Designing an Antibody Against a Barstar-Domain Protein from Planctopirus

The target, a barstar (barnase inhibitor) domain-containing protein: MSSENLPYARCFEPLSPVQLAVGVFIVTIPARISSKQTLLDIYSQQLGCPWFGHNWDALADALNDLSWLHDRPVVIRHEDLPFGPGRRSRNVYLDVLAEAVSRWQVDDPGRLRVLFPEADLADLCDLAHRFDQSQ
The starting antibody, heavy and light variable domains: VH: EVQLVESGGGLVQPDGSLRLSCAVSGYFYRIGTRMNWIRQTPGKGLEWVASVSFSELRSYNPSVKGRITISRDGSKNTFYLQMNSLRAEDTAVYYCAKGFFVGGGSRLDVWGQGTLVTVSS VL: DIQLTQSPSSLSASVGDRVTITCRASKSPGSRRRSYPNWYQQKPGRAPKLLIYAKDKLQSGVPSRFSGSGSGTDFTLTISSLQPEDFATYYCQQDRGRTLTFGQGTKVEIK

Predicted structure:
Amino acid sequence: MSSENLPYARCFEPLSPVQLAVGVFIVTIPARISSKQTLLDIYSQQLGCPWFGHNWDALADALNDLSWLHDRPVVIRHEDLPFGPGRRSRNVYLDVLAEAVSRWQVDDPGRLRVLFPEADLADLCDLAHRFDQSQ
Amino acid sequence: EVQLVESGGGLVQPDGSLRLSCAVSGYFYRIGTRMNWIRQTPGKGLEWVASVSFSELRSYNPSVKGRITISRDGSKNTFYLQMNSLRAEDTAVYYCAKGFFVGGGSRLDVWGQGTLVTVSS
Amino acid sequence: DIQLTQSPSSLSASVGDRVTITCRASKSPGSRRRSYPNWYQQKPGRAPKLLIYAKDKLQSGVPSRFSGSGSGTDFTLTISSLQPEDFATYYCQQDRGRTLTFGQGTKVEIK
């Protein structure tokens, strides 16, 4: 299956123990996040965005801007996939992340990177593959 | 092939309301896709109006915020533009356009043929 | 807010001419996300058609006489040898965050 049919493979990267470099701004999303409020509170605490609203549109706007962090590369590390499988909040969150990363990859490669455990990325790719085959 | 067909345009009085529809046919990858409404007037050229993703994230041009709502009917693969409190400056051809960001950039790669909205004074 | 200004607003040219259209963004990149333009062609009575995306990537099915270039806030669409079917209006477009902005358009007319 080509990567054009799996936008997550174009946008998200597997965790690596050696991905931390001097000057990188790191956001860490802990495991077992099950509510939108909890996830957005973590971003409010860690992202440092001075005008952060607590909603998906505000997160999208912040991740597409990053100007308060100047030129620092930003890495968002996840300990797992937030929310449950099939939950709307998961789909919205992944869409917000994928769009932001994709725009940065064109405009300023490496500026925003989003990392998930390798097993979680494989599950996302496998589910997309089964969906395409059922069509 | 993805195709977009707009409908619902027509003549409407000032302060009136109108709902435009964009019917989507053909297969496309839903993640990485946003549907857009773009309008065109002879005096202002092309102007972006609103966007919605399949996950229901919405964006609006500030010039129309509060009067215009974009929405999606997942069961019919149809997108709508609800337009209220219409003014003469809303007279335009309205296009729906598919935005796609996979493959190295966000772009409007498929367009409908447009539907004319005329707000008579 | 970002504004896109195209130059020229119109031009007259002959078949075979090299045509250059410029798009200038009102803001420079610096520490903000750089924004690369897309380019569209529109003929009278028709919807716009995507030609170039992400500054310099050619859309499938578009002739290679079309090319894009630029850096910073100044971007260019070039038609290396104008053909009869290329007389049209051309628009640049950028998105910022989740909003979209178009240039005012450049009309390419037959001389």

Barstar itself is known as the tight-binding inhibitor of the ribonuclease barnase. The site here was mostly helical, with target acids Asp57, Asp61, Asp95, Glu99 and Asp107 lying among greasy residues such as Val92 and Val96, and basic Arg88 and Arg103 close by. Loops holding target Pro7 and Phe131 bordered it. At the start, heavy Arg34 paired with target Glu99, while light Arg33 and Arg98 reached target aspartates. Residues are numbered straight along each chain, not by an antibody scheme. Nothing was measured: the interfaces were model-generated, and binding effects were predicted by scoring them.

1. The first variant put histidine in place of light Ser31, in the first light-chain loop. The serine had only brushed target Ser67. The mutation was predicted to be harmless, with no real gain, so the incumbent stayed. The histidine made glancing contact with target His70, Asp71 and Arg111, which suggests a residue at the rim of the interface.

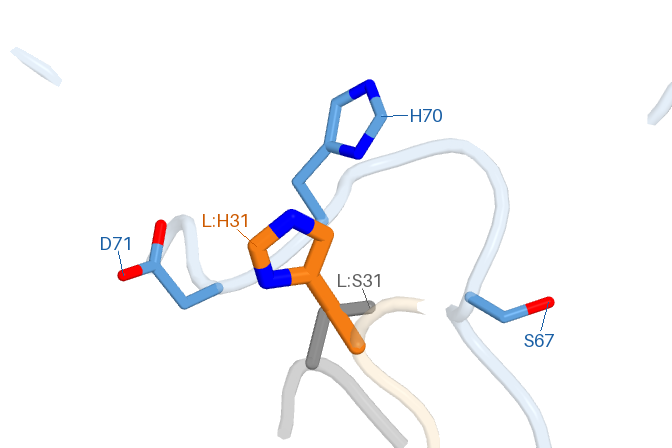
Histidine in place of light Ser31, near target Ser67, His70 and Asp71, with the old side chain gray, the new one orange and the target's residues blue. Here and below, any dashes link polar atoms that lie close in one sampled model; some don't hold up in repeat predictions, and the text doesn't count them.

2. The same position was then given glycine in place of light Ser31, removing the side chain altogether. Computed binding stayed about level, and the incumbent was kept. Glycine lay lightly against target Asp65, Ser67 and Trp104. Nearby, the backbone of light Ser35 gained a hydrogen bond to target Asp107, while heavy Leu57 lost its contact with target Val92. The serine side chain probably contributed little.

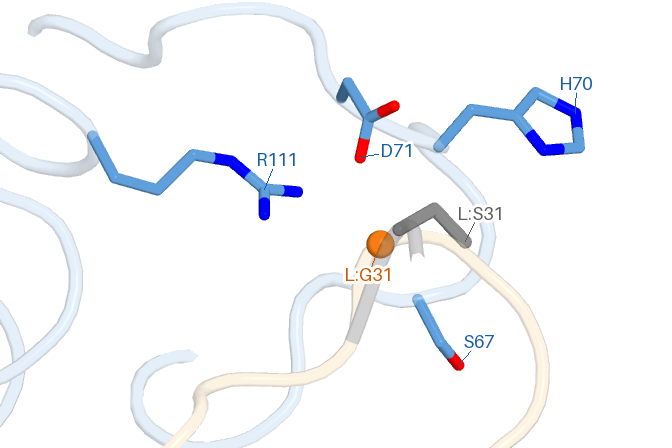
Glycine in place of light Ser31, with target Ser67, His70, Asp71 and Arg111.

3. This variant carried two heavy-chain mutations: tryptophan in place of Arg30, in the first loop, and asparagine in place of Ser53, in the second. Arg30 had no steady contact with the target; Ser53 hydrogen-bonded to target Asp95. By the model, the pair was neither more nor less likely to bind, and the incumbent remained. Asparagine kept the bond to Asp95, as another polar side chain plausibly could, and tryptophan only grazed target Phe131. Because the two came together, their separate effects are unknown.

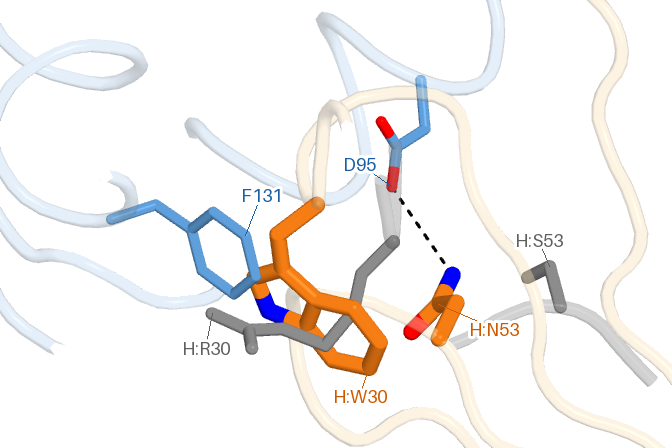
Tryptophan in place of heavy Arg30 and asparagine in place of heavy Ser53, with target Asp95 and Phe131.

4. Next came phenylalanine in place of heavy Ile31, in the first loop, where isoleucine had rested against target Pro7 and Tyr8. The mutation was expected to enhance affinity, and it was carried forward. Phenylalanine held the same two neighbors, while heavy Tyr29 and Arg30 gained contacts with target Asp132, and Arg30 also reached target Gln135. A larger, aromatic side chain probably suited this greasy spot better.

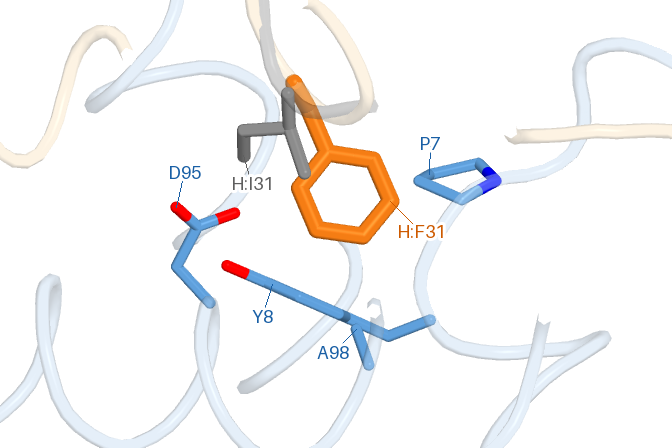
Phenylalanine in place of heavy Ile31, with target Pro7, Tyr8, Asp95 and Ala98.

5. Arginine went in place of heavy Gly103, in the third loop, where glycine had lightly met target Arg10. The mutation was predicted to be harmful, and the incumbent stayed. The model gave no trustworthy placement for the arginine, so its contacts cannot explain the result.

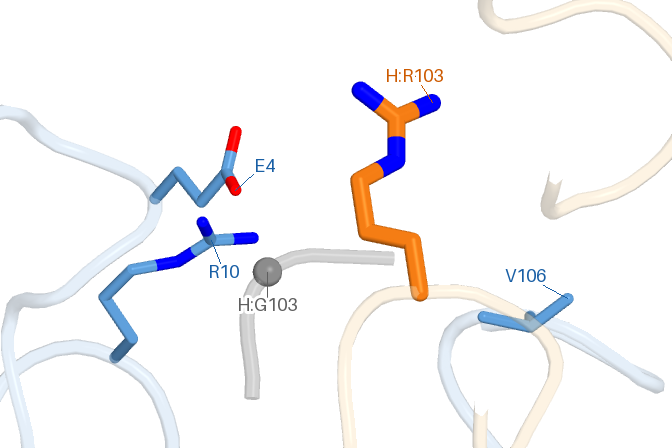
Arginine in place of heavy Gly103, laid onto the earlier design's position, with target Glu4, Arg10 and Val106.

6. Valine was tried in place of the same heavy Gly103, again starting from that light touch on target Arg10. Computed binding went down, and the mutation was dropped. Valine still made only slight contact with Arg10, and the backbone of light Gly97 lost its hydrogen bond to target Arg103. That lost bond may be part of the cost.

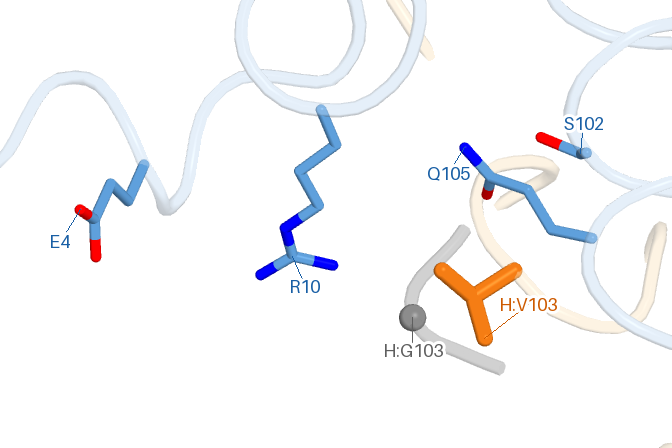
Valine in place of heavy Gly103, with target Glu4, Arg10, Ser102 and Gln105.

7. Isoleucine took the place of heavy Phe101, also in the third loop, where phenylalanine had lain against target Glu99 and Ser102. This variant was less likely to bind, by the model, and the incumbent held. Isoleucine touched target Glu99 and Arg103, but the whole antibody shifted. Heavy Phe31 lost its contact with target Pro7, a plausible reason for the drop.

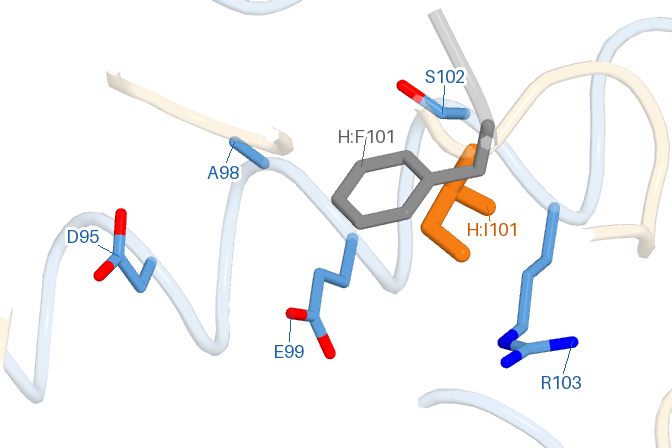
Isoleucine in place of heavy Phe101, with target Asp95, Ala98, Glu99, Ser102 and Arg103.

8. The isoleucine in place of heavy Phe101 returned, now joined by tryptophan in place of heavy Leu57, in the second loop. Leu57 had rested on target Trp56 and Val96; Phe101 had its earlier contacts with Glu99 and Ser102. The pair was predicted to boost binding, and both mutations were carried forward. Tryptophan spread over target Ala60, Val92, Asp95 and Val96 and hydrogen-bonded to target Asp57. Since isoleucine alone had been predicted to hurt, the gain probably came from adding tryptophan, whose broad aromatic surface can also offer a polar group.

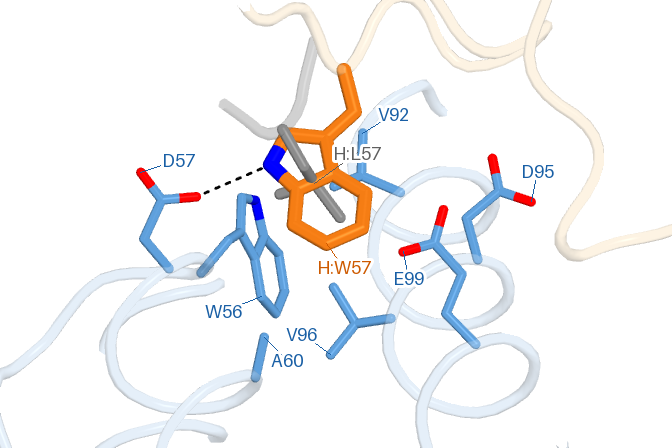
Tryptophan in place of heavy Leu57, with target Trp56, Asp57, Ala60, Val92, Asp95, Val96 and Glu99.

9. Two first-loop residues changed together: isoleucine in place of heavy Tyr29, which had touched target Phe131, and leucine in place of heavy Phe31, which had covered target Pro7, Leu94 and Leu124. The double variant was expected to reduce affinity, and the incumbent stayed. Isoleucine only skimmed Phe131, and leucine kept to target Tyr8. The loss of aromatic surface is a likely reason, though the two changes cannot be separated.

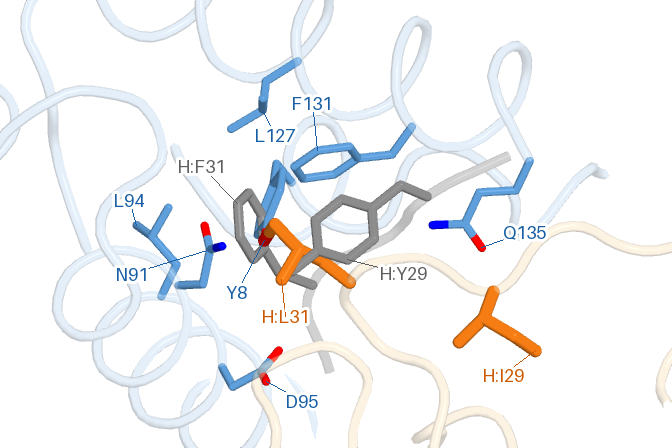
Isoleucine in place of heavy Tyr29 and leucine in place of heavy Phe31, with target Tyr8, Leu94, Phe131 and Gln135 among the residues drawn.

10. Asparagine replaced heavy Trp57, with its hydrogen bond to target Asp57 and its broad greasy contacts, and tryptophan replaced heavy Val102, which had lightly met target Ser102 and Val106. Binding was predicted to diminish sharply, and neither mutation was kept. No dependable arrangement emerged for either new residue. Small, polar asparagine could not replace the tryptophan's aromatic surface, but the change at Val102 may share the blame.

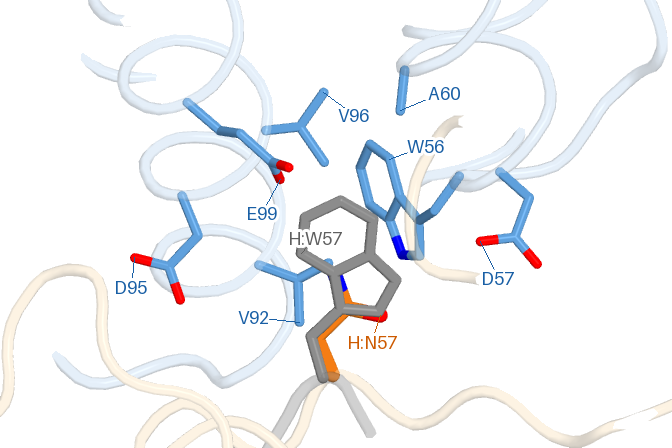
Asparagine in place of heavy Trp57, with target Trp56, Asp57, Ala60, Val92, Asp95, Val96 and Glu99.

11. Here leucine stood in place of heavy Trp57, and asparagine in place of heavy Phe54, a second-loop neighbor that had rested on target Phe131. Computed binding fell steeply, and the incumbent was retained. Again the new side chains could not be placed with confidence. Both positions gave up aromatic surface, which may explain the fall without showing which mattered more.

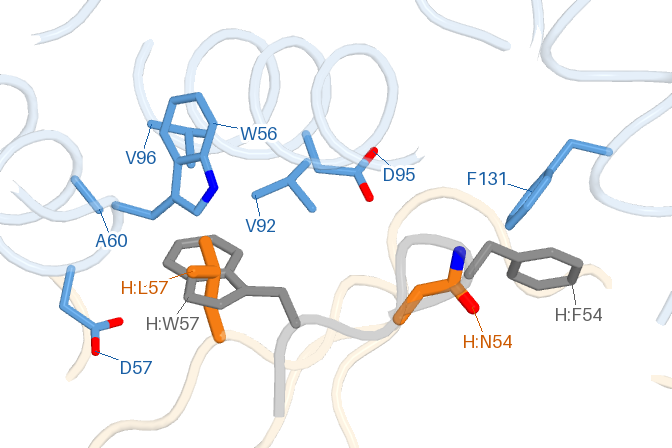
Leucine in place of heavy Trp57 and asparagine in place of heavy Phe54, with target Trp56, Asp57, Val92, Val96 and Phe131 among the residues drawn.

12. This variant joined proline in place of heavy Gly103, which had lightly touched target Ser102, Arg103 and Val106, to tyrosine in place of light Arg98, in the third light-chain loop. Arg98 had formed a salt bridge with target Asp57. The pair was predicted to be harmful and was set aside. Tyrosine leaned on Asp57 but, being neutral, could not form that salt bridge. Proline made only light contacts, and its share of the loss is unclear.

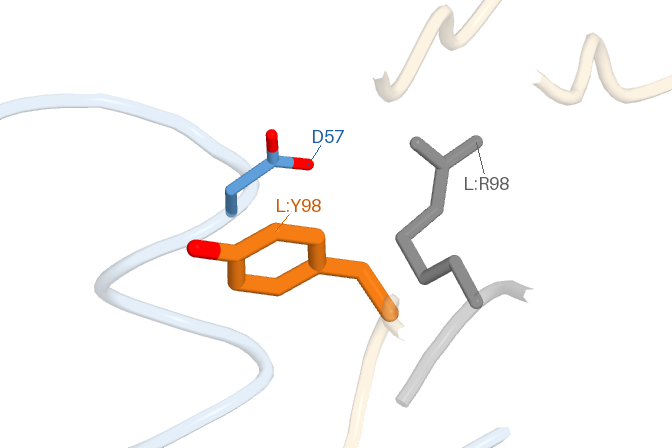
Tyrosine in place of light Arg98, with target Asp57.

13. Arginine was placed at heavy Ser59, toward the end of the second loop, where serine had no steady contact with the target. The mutation was predicted to boost binding by a large margin, and it was carried forward. Arginine formed salt bridges with target Asp57 and Glu99, despite sitting near the like charge of target Arg103. The antibody shifted, and light Arg98 gave up its salt bridge with Asp57. Adding positive charge between two acids is the likely source of the gain.

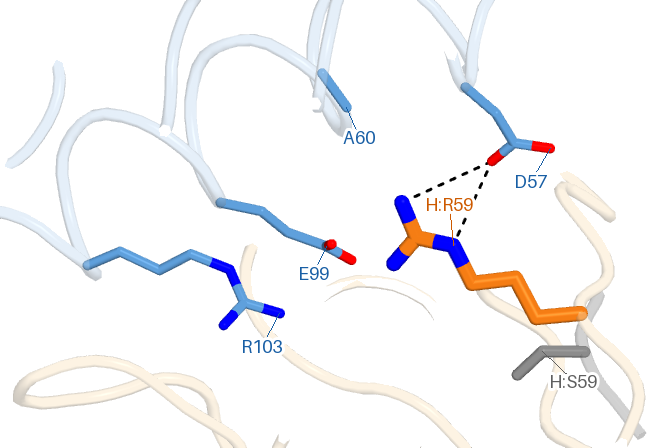
Arginine in place of heavy Ser59, with target Asp57, Ala60, Glu99 and Arg103.

14. Two earlier mutations now came together: arginine in place of heavy Gly103, whose backbone had hydrogen-bonded to the backbone of target Ser102, and histidine in place of light Ser31, which had no steady contact. The model saw no meaningful change, and the incumbent stayed. Arginine lay along target Arg10, and histidine brushed target Asp65. Light Arg34 lost contacts with target Asn64 and Trp104, while heavy Val24 and Phe28 gained backbone hydrogen bonds. Gains and losses may have offset each other.

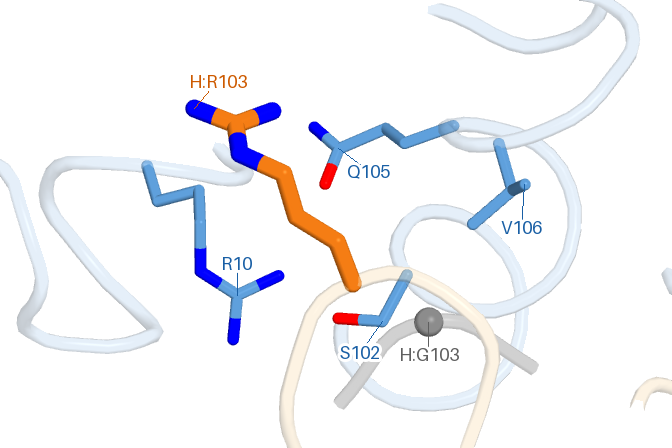
Arginine in place of heavy Gly103, with the old antibody laid onto the new position, and target Arg10, Ser102, Gln105 and Val106.

15. Phenylalanine replaced heavy Glu56, in the second loop, whose backbone had hydrogen-bonded to target Arg88. The variant was expected to reduce affinity, so the incumbent was kept. Phenylalanine found no steady partner, and light Arg34 lost its hold on target Asn64. The missing bond to Arg88 is a plausible reason.

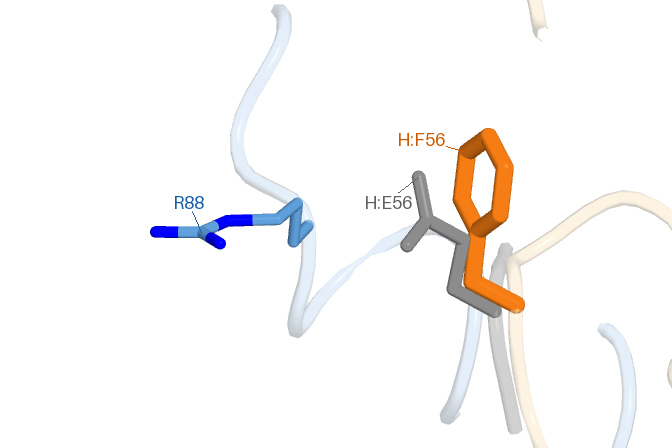
Phenylalanine in place of heavy Glu56, with target Arg88.

16. Methionine went in place of heavy Arg34, in the first loop, which had held a salt bridge with target Glu99 since the starting design. The mutation was predicted to be harmful, and it was not adopted. Methionine made no steady contact, and after a shift heavy Arg59 lost its salt bridge with target Asp57. An uncharged side chain cannot pair with Glu99, which probably explains much of the loss.

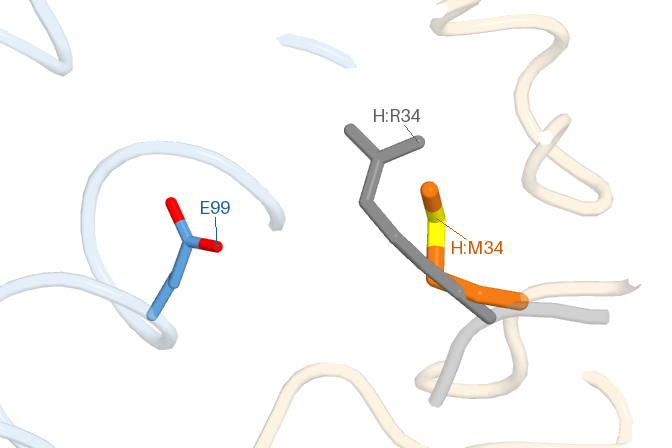
Methionine in place of heavy Arg34, with target Glu99.

The overall best by prediction was the design from the thirteenth variant, far ahead of the start. It carried heavy Phe31, Trp57, Arg59 and Ile101.

The final antibody, heavy and light variable domains: VH: EVQLVESGGGLVQPDGSLRLSCAVSGYFYRFGTRMNWIRQTPGKGLEWVASVSFSEWRRYNPSVKGRITISRDGSKNTFYLQMNSLRAEDTAVYYCAKGFIVGGGSRLDVWGQGTLVTVSS VL: DIQLTQSPSSLSASVGDRVTITCRASKSPGSRRRSYPNWYQQKPGRAPKLLIYAKDKLQSGVPSRFSGSGSGTDFTLTISSLQPEDFATYYCQQDRGRTLTFGQGTKVEIK

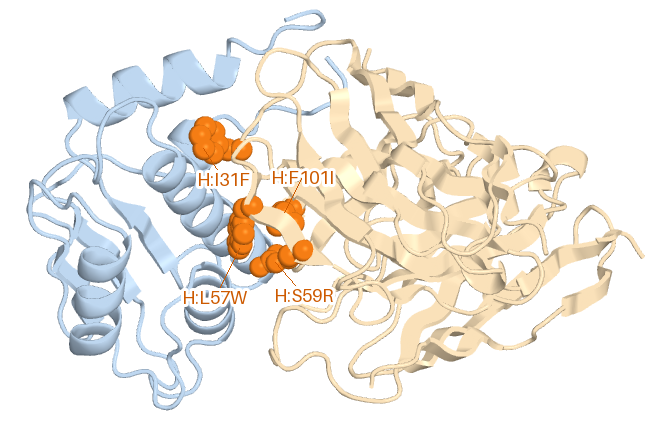
The whole final complex, with the target pale blue, the antibody pale orange, and the side chains that differ from the start shown as orange spheres.

What, then, did this target want? The predictions favored positive charge facing its acids: arginine at heavy 59 for target Asp57 and Glu99, and at heavy 34 for Glu99. Arginine at light 98 also looked worth keeping, though its replacement was tested only alongside another change. Heavy 57 favored tryptophan, broad and aromatic with some polarity; leucine and asparagine there came with steep predicted losses, each shared with a second mutation. Heavy 31 favored phenylalanine against the greasy patch around target Pro7 and Tyr8.

Heavy 56 was better left as glutamate than made phenylalanine. At heavy 103, glycine was the safest choice: no replacement improved the prediction, although arginine looked harmless in the later design. Heavy 101 remained open, since isoleucine hurt alone yet sat in the best design, and phenylalanine was never restored there. Light 31 tolerated change but offered no gain. Above all, the predictions advised against removing charges that face the target's acids, or trading away aromatic surface where the target is greasy.